Scientist: A loop tryptophan stands out at this site on thioredoxin from an unclassified Paludibacter. The target sequence is: MNKIILLALTLVIFSSCNQRAGGNHSSEALTAEVVVYYFHGPQRCKSCLAIEEAARKAIAENFNNPEKVQFVEVNLDDKNFEEQIEKYEVAWSSLIIEKGVLYTNMTEKGFAMALSDPEGLQQAITTEINRYLAD

Our 90-residue minibinder starts as: NRRIRRRKRIIEILDIIINILERIFQEIMQRMYGYIHRGPPSEGEEEIIRIIMIILERMRRLLFRLRRFYREERRILEEEEEEEEEEEQQ

Predicted complex (target, then binder):
Amino acid sequence: MNKIILLALTLVIFSSCNQRAGGNHSSEALTAEVVVYYFHGPQRCKSCLAIEEAARKAIAENFNNPEKVQFVEVNLDDKNFEEQIEKYEVAWSSLIIEKGVLYTNMTEKGFAMALSDPEGLQQAITTEINRYLAD
Amino acid sequence: NRRIRRRKRIIEILDIIINILERIFQEIMQRMYGYIHRGPPSEGEEEIIRIIMIILERMRRLLFRLRRFYREERRILEEEEEEEEEEEQQ
Repeated sequence: MNKIILLALTLVIFSSCNQRAGGNHSSEALTAEVVVYYFHGPQRCKSCLAIEEAARKAIAENFNNPEKVQFVEVNLDDKNFEEQIEKYEVAWSSLIIEKGVLYTNMTEKGFAMALSDPEGLQQAITTEINRYLAD
Repeated sequence: NRRIRRRKRIIEILDIIINILERIFQEIMQRMYGYIHRGPPSEGEEEIIRIIMIILERMRRLLFRLRRFYREERRILEEEEEEEEEEEQQ
């Protein structure tokens, strides 16, 4: 009960999301075999930035072929990514790993792990990318 | 131009609402999944979490529609501003 009351109380309190997103002007869809999308709005909270960092590190450390794996940062206000936003019905910060018509939405895992276990999140992302590449 | 100024005001209001909803979502997601990660919930806690997930999904659908409307209003604004610039250059 106390933990649920605390959770309910946090619904009315805005957390400090005072970190700024880095600018990204890449608006074209990439044609890599596996594409890792991180969608975000203008508000970049700590968890949001940590999820993006874990995804970027997972790719940078474990994959070196841009024809196989690419990371795409998508600003939700960017008209050039409207097709992808509509495809996945993205409304807020989302981490999606895609191969063709198949995809995995890792947003919930990202929020659960990015601050508490960032290395575990990196491993989960790496594992999922490898699963798609093995197909 | 009055039409351009009205559309800019609508876009500003939409931006505020979208940012508030996104902040609420981010806080709920971080707190809820941090709580669940610490151990399995009791049956009472499962029911409350299920209700929160239903609310979050309705918020997501609302926010998705608001962002679509926001993008459309911005597209229209860009066209109106381009038309005004062309008229001023004549």

How does it sit?

Colleague: All structures and outcomes here are computed, and none is measured. Binder helix 1 runs past target Q43, C45 and F111, helix 2 follows target E86, E89 and A91, and both touch that tryptophan, W92. Each variant is compared with the best design so far, the template.

Scientist: Is M29N+Y70R likely to gain or lose affinity?

Colleague: Likely neither. The binder repositions, with N29 against target W92 where methionine met F111. R70 gains a salt bridge to target D77, but binder E22 loses its hydrogen bond to G41, so gains and losses may cancel.

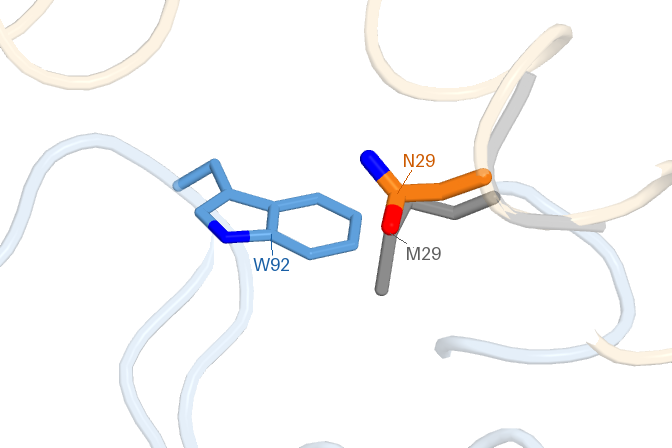
M29N near target W92, with the old binder overlaid on the new pose; close-ups show old side chains gray, new ones orange and target residues blue. The close-ups each come from a single predicted structure, whose polar contacts are dashed; the text counts only contacts that most of the models share.

Scientist: Does Q30E+Y33G weaken the interaction?

Colleague: No, it is predicted to be essentially unaffected. Glycine gives up the tyrosine's hydrogen bond and packing with target E108. In a shifted pose, E30 keeps the bond to target S47 and adds its backbone and C45, perhaps compensating.

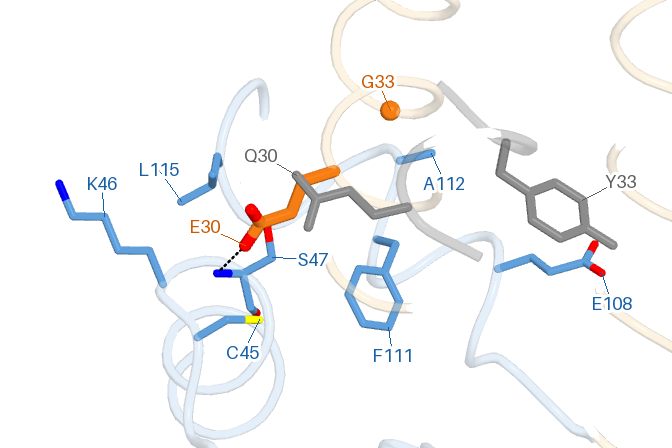
Q30E+Y33G with target C45, S47, E108 and A112.

Scientist: What's the likely effect of E27Y+R67E?

Colleague: Likely a large loss in binding, with no dependable placement. In the template, E27 hydrogen-bonds to target S15, while R67 lies against target L76 and A91 and bonds to the A91 backbone. Glutamate cannot donate that bond and brings negative charge toward an acidic surface, though either substitution could be responsible.

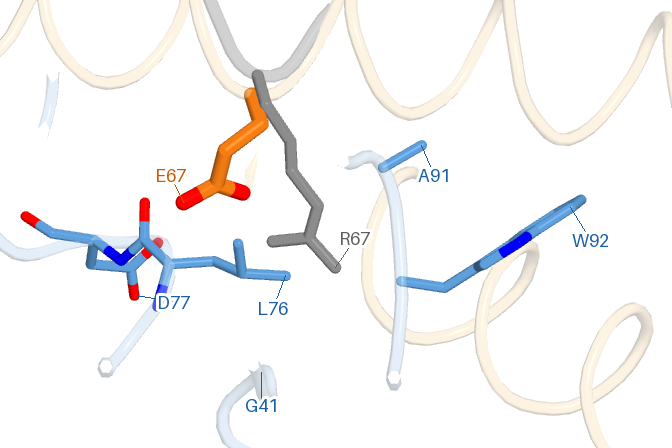
R67E overlaid on the template's pose, near target L76, D77 and A91.

Scientist: If the template acquires I20T+R23A+M29S, which way would binding move?

Colleague: Upward, most likely, and this becomes the template. Position 20 has no lasting contact, A23 gives up arginine's hydrogen bond to target Q43, and S29 still meets target F111. As the binder resettles, its Q26 trades target C48 and the Q43 backbone for W92, F111 and the S93 backbone. Smaller neighbours may let it in, but no single substitution can take the credit.

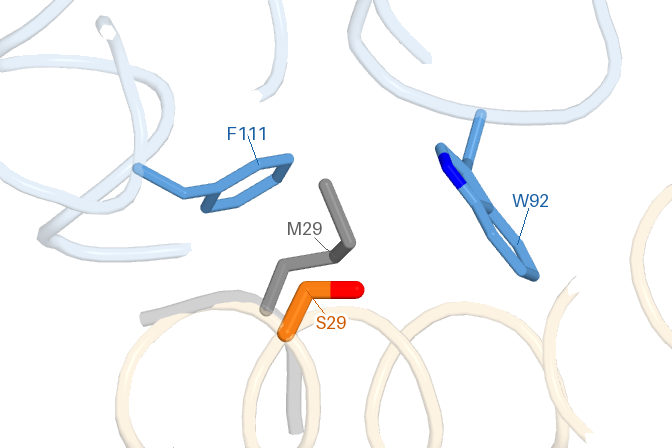
M29S beside target W92 and F111, with the old binder overlaid on the new pose.

Scientist: Does R67V+F69Y+R75K improve complementarity?

Colleague: No, predicted binding worsens. Valine touches target A91 and W92 but loses L76 and the backbone hydrogen bond, and binder F25 leaves W92 as the pose changes. Y69 stays off the target and K75 only grazes its E82, so I suspect position 67.

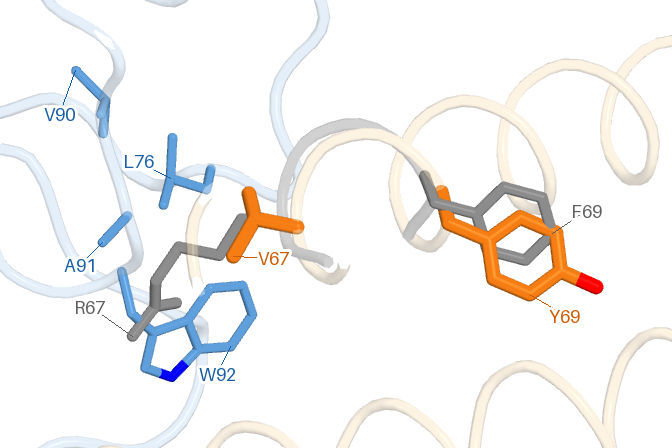
R67V+F69Y with target L76, A91 and W92, the old binder overlaid on the new pose.

Scientist: Would you expect L56K+R67K to loosen the hold?

Colleague: Yes, I expect it to loosen greatly, and the model cannot place the binder reliably. L56 only skims target W92 in the template. Lysine keeps the charge at 67 but lacks arginine's flat guanidinium group, which may matter against target L76 and A91.

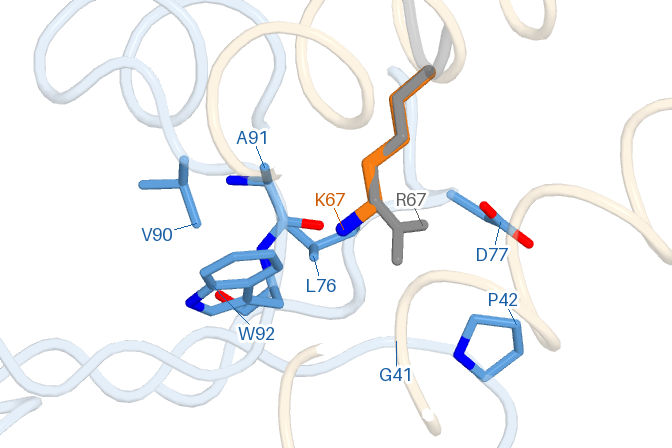
R67K overlaid on the template's pose, near target L76, A91 and W92.

Scientist: Would Y33H+R67Y+F69M gain or lose affinity?

Colleague: It is likely to lose a great deal, and its pose is uncertain. Position 69 has no regular contact, but histidine shortens the ring reaching toward target E108 and A112. A rigid tyrosine at 67 may be unable to follow arginine's path to target A91.

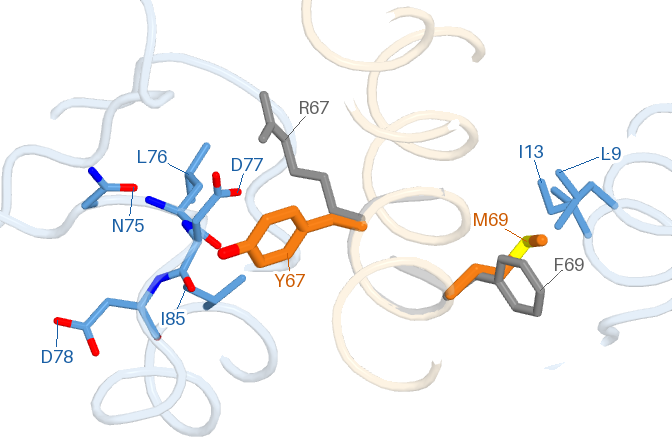
R67Y+F69M overlaid on the template's pose, near target L76, D77 and I85.

Scientist: Does R60Q+E78D weaken the interaction?

Colleague: Yes, the prediction is much weaker. Q60 still touches target W92 but loses both the salt bridge and the backbone hydrogen bond to target E89. Binder L63 also leaves W92. D78 preserves the salt bridge to target K79, which points toward the missing arginine.

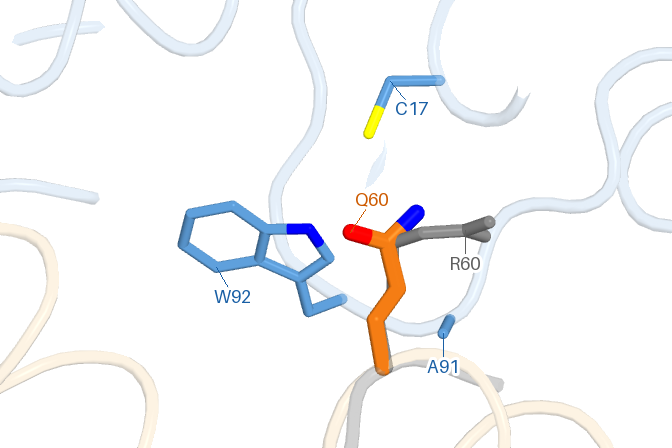
R60Q with target A91 and W92, the old binder overlaid on the new pose.

Scientist: What should F25D+R74N do?

Colleague: Likely cause a large loss in binding; no trustworthy pose emerges. The template's F25 rests against target W92, whereas R74 only brushes target D77. Putting a small charged group where a ring covers the tryptophan is plausibly the greater cost.

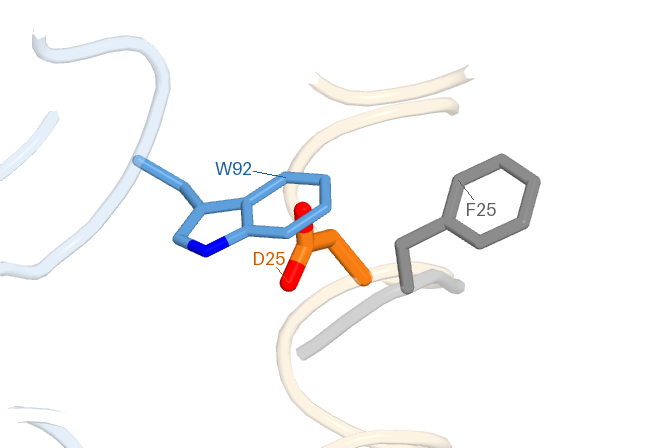
F25D overlaid on the template's pose, beside target W92.

Scientist: Suppose the template acquires Q30A+G34P. Where does binding go?

Colleague: Upward, most likely, so this is the new template. Position 30 moves from target L115 to F111, and proline settles against F111 and A112, which glycine hardly reached. Binder E22 also switches its backbone partner from target G41 to Q43. Compact nonpolar side chains seem to suit this patch, though proline can bend a helix and the two effects are not separated.

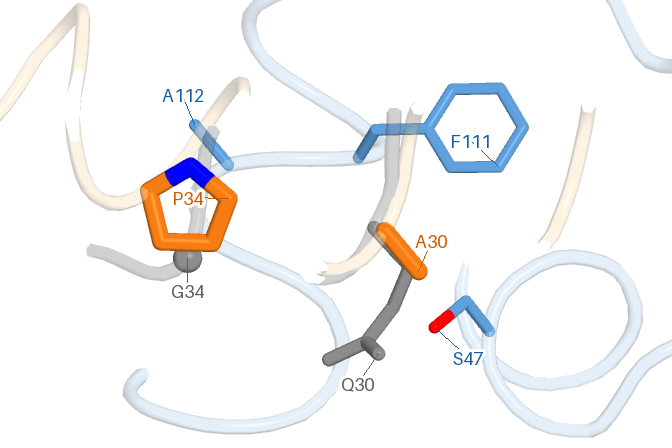
Q30A+G34P with target F111 and A112, the old binder overlaid on the new pose.

Scientist: Is complementarity better with N19Y+R74M+E78K?

Colleague: No, binding is predicted to worsen. Y19 keeps contact with target Q43 and adds a hydrogen bond involving backbone, while 74 and 78 remain out of contact. But binder E22 loses its bond to Q43, A23 leaves Q43, and Q26 leaves target W92. The larger ring may unsettle its neighbours.

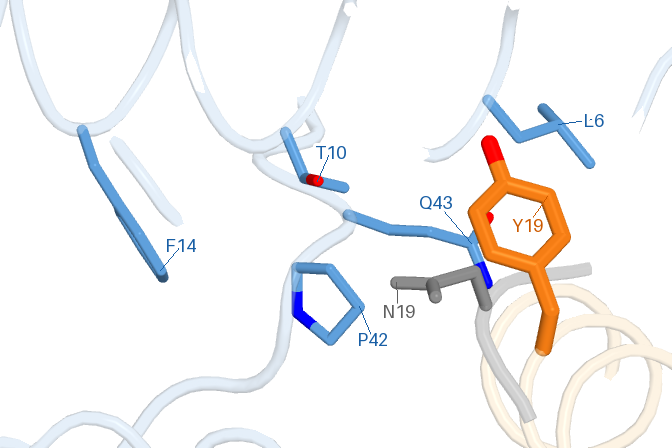
N19Y beside target P42 and Q43.

Scientist: Would Q26F+L56D loosen the hold?

Colleague: Yes, greatly, by prediction. Phenylalanine touches target C45, C48, W92 and F111, but cannot make glutamine's hydrogen bonds to Q43 and S93. D56 also puts a negative charge near target E108, so both substitutions may cost something.

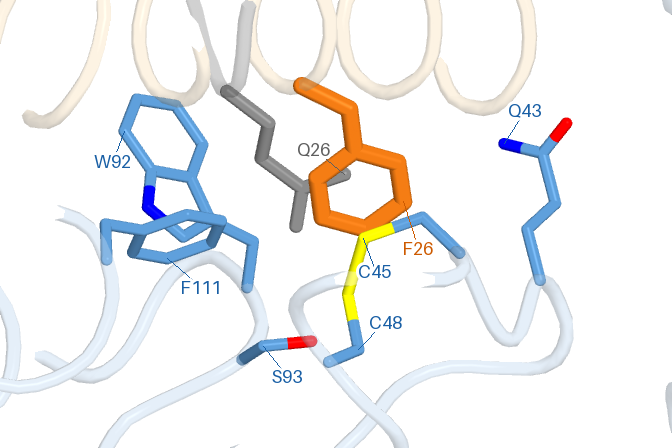
Q26F among target Q43, C45, C48, W92, S93 and F111.

Scientist: Does N19Q+R60N+E78I stand to gain or lose affinity?

Colleague: It is likely to lose heavily. N60 loses the links to target E89 and only grazes A91 and W92. The binder shifts, Q19 and E22 lose contacts with target Q43, and I78 stays out of contact. As with glutamine, a shorter neutral residue at 60 seems a poor stand-in for arginine.

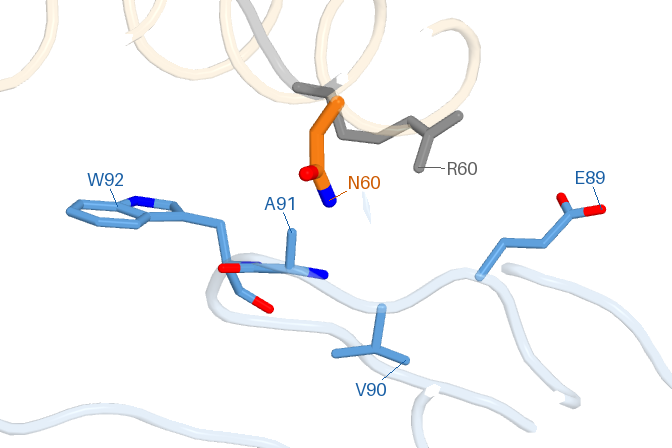
R60N with target E89, A91 and W92.

Scientist: Is the interaction weaker with E22Q+R67H?

Colleague: Yes, it is expected to be far weaker, without a reliable pose. The template's E22 meets target G41 and Q43, and glutamine could in principle still hydrogen-bond there. Histidine lacks arginine's reach toward target L76 and A91, making it the likelier cause.

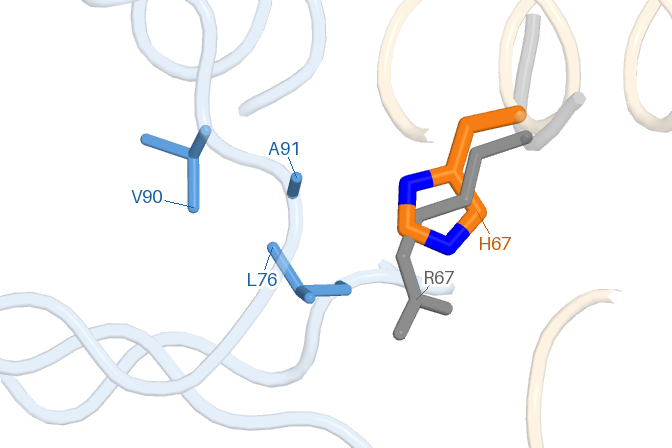
R67H overlaid on the template's pose, near target L76, V90 and A91.

Scientist: What's the likely effect of S29M+G44E+Y70H?

Colleague: Likely a loss in binding. Methionine adds target W92 to the F111 contact, yet binder E22 swaps its bond from target Q43 back to G41. Loop residue 44 stays clear, and 70 still just skims target D77. The contacts offer no clear explanation.

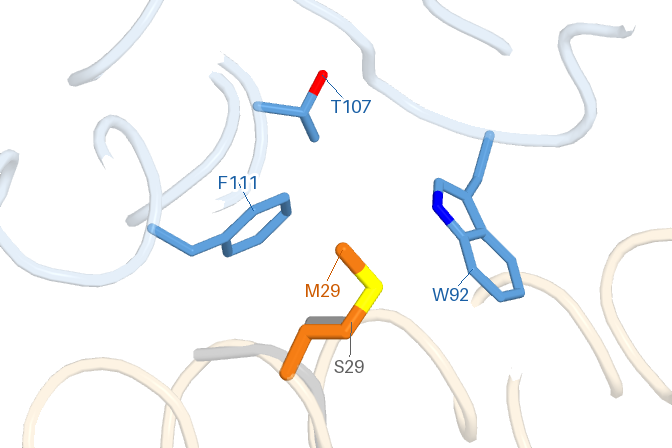
S29M beside target W92, T107 and F111.

Scientist: If the template took on E12D+R67K+R71D, how would binding move?

Colleague: Sharply downward, most likely, with no convincing placement. Position 12 has no lasting contact, but R71 forms salt bridges with target E82 and E86, which aspartate should repel. Lysine again replaces the arginine at target A91, so the two costs cannot be separated.

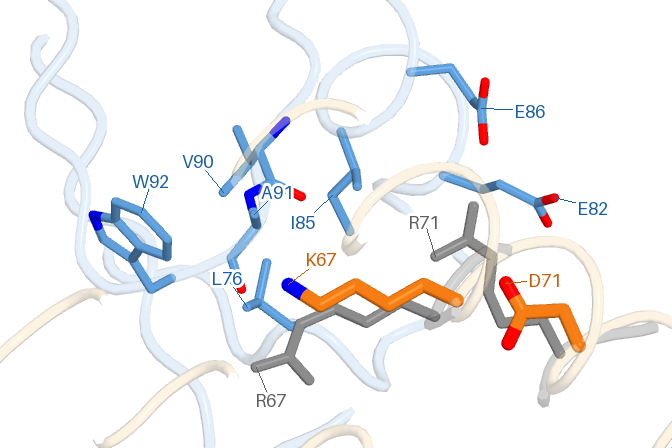
R67K+R71D overlaid on the template's pose, near target L76, E82, E86 and A91.

Scientist: Does D15F+H37N improve complementarity?

Colleague: No, predicted binding is about unchanged, and the template stays. F15 and binder N19 pick up target P42, and N37 touches target A112 as histidine does. Extra contact at this edge seems to add little.

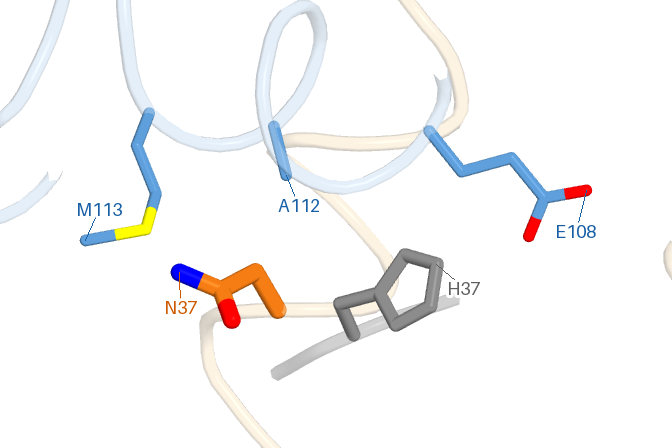
H37N with target E108, A112 and M113.

Scientist: Would you expect D15S+Q26W+R68W to loosen the hold?

Colleague: Yes, severely, and the modelled pose is unreliable. D15 has no regular partner in the template. Tryptophan at 26 is probably too bulky to reproduce glutamine's bonds to target Q43 and S93, and at 68 it cannot form the salt bridge to target E86.

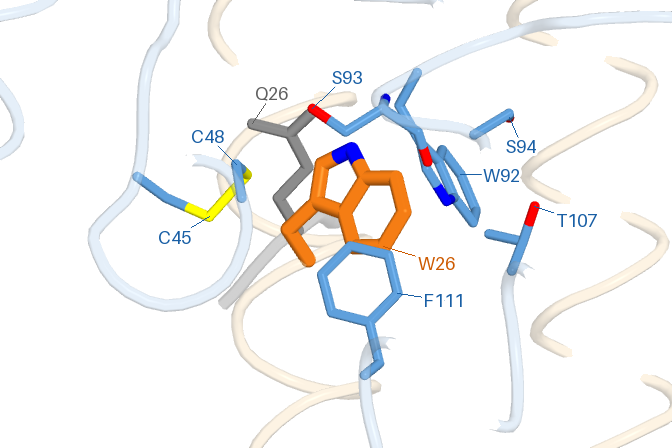
Q26W overlaid on the template's pose, among target C45, C48, W92, S93 and F111.

Scientist: Is D15E+Q26N+Y70L likely to gain or lose affinity?

Colleague: Likely to lose it. N26 keeps hydrogen bonds to target Q43 and S93, but loses the S93 backbone, W92 and F111. Neither E15 nor L70 holds a contact, and a new salt bridge from binder R74 to target D77 does not make up the difference. Asparagine appears suitably polar but too short.

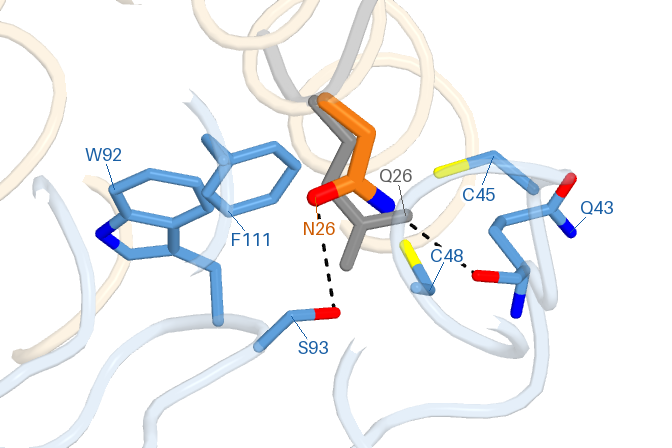
Q26N among target Q43, C45, C48, W92, S93 and F111.

Scientist: Which design comes out best overall?

Colleague: The one carrying I20T+R23A+M29S+Q30A+G34P. It is predicted to bind far better than the start, with a confidently modelled interface. Its sequence is: NRRIRRRKRIIEILDIIINTLEAIFQEISARMYPYIHRGPPSEGEEEIIRIIMIILERMRRLLFRLRRFYREERRILEEEEEEEEEEEQQ

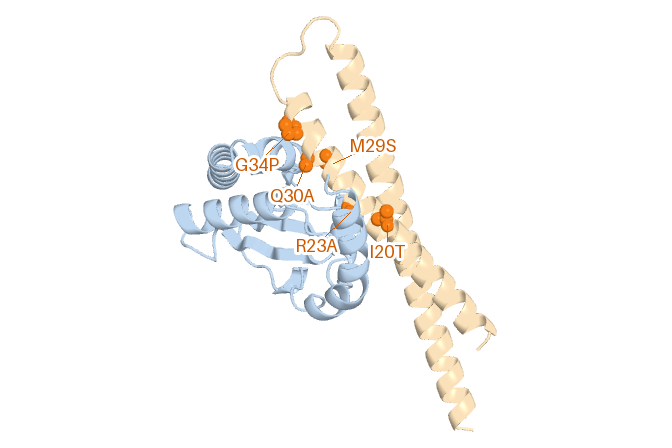
The final complex, with the target pale blue, the binder pale orange and side chains that differ from the start as orange spheres.

Scientist: So what does this target want from a binder?

Colleague: The predictions favor hydrophobic cover for target W92, supplied by binder F25 and L63. Beside it they favor glutamine at 26, long enough to touch W92 and F111 while hydrogen-bonding to Q43 and S93. Binder E22 holds target G41 and Q43, and the compact S29, A30 and P34 fit against target F111.

On helix 2 they favor arginines: R60 for target E89, R67 for L76 and the A91 backbone, and R68 and R71 for the acidic patch around E86. Every variant replacing Q26, R60 or R67 fares worse, even with lysine at 67, although each carries other substitutions too. The predictions argue for keeping those residues, and against acids at 25, 56, 67 or 71, aromatic rings at 26, and added contacts that cost the existing backbone hydrogen bonds.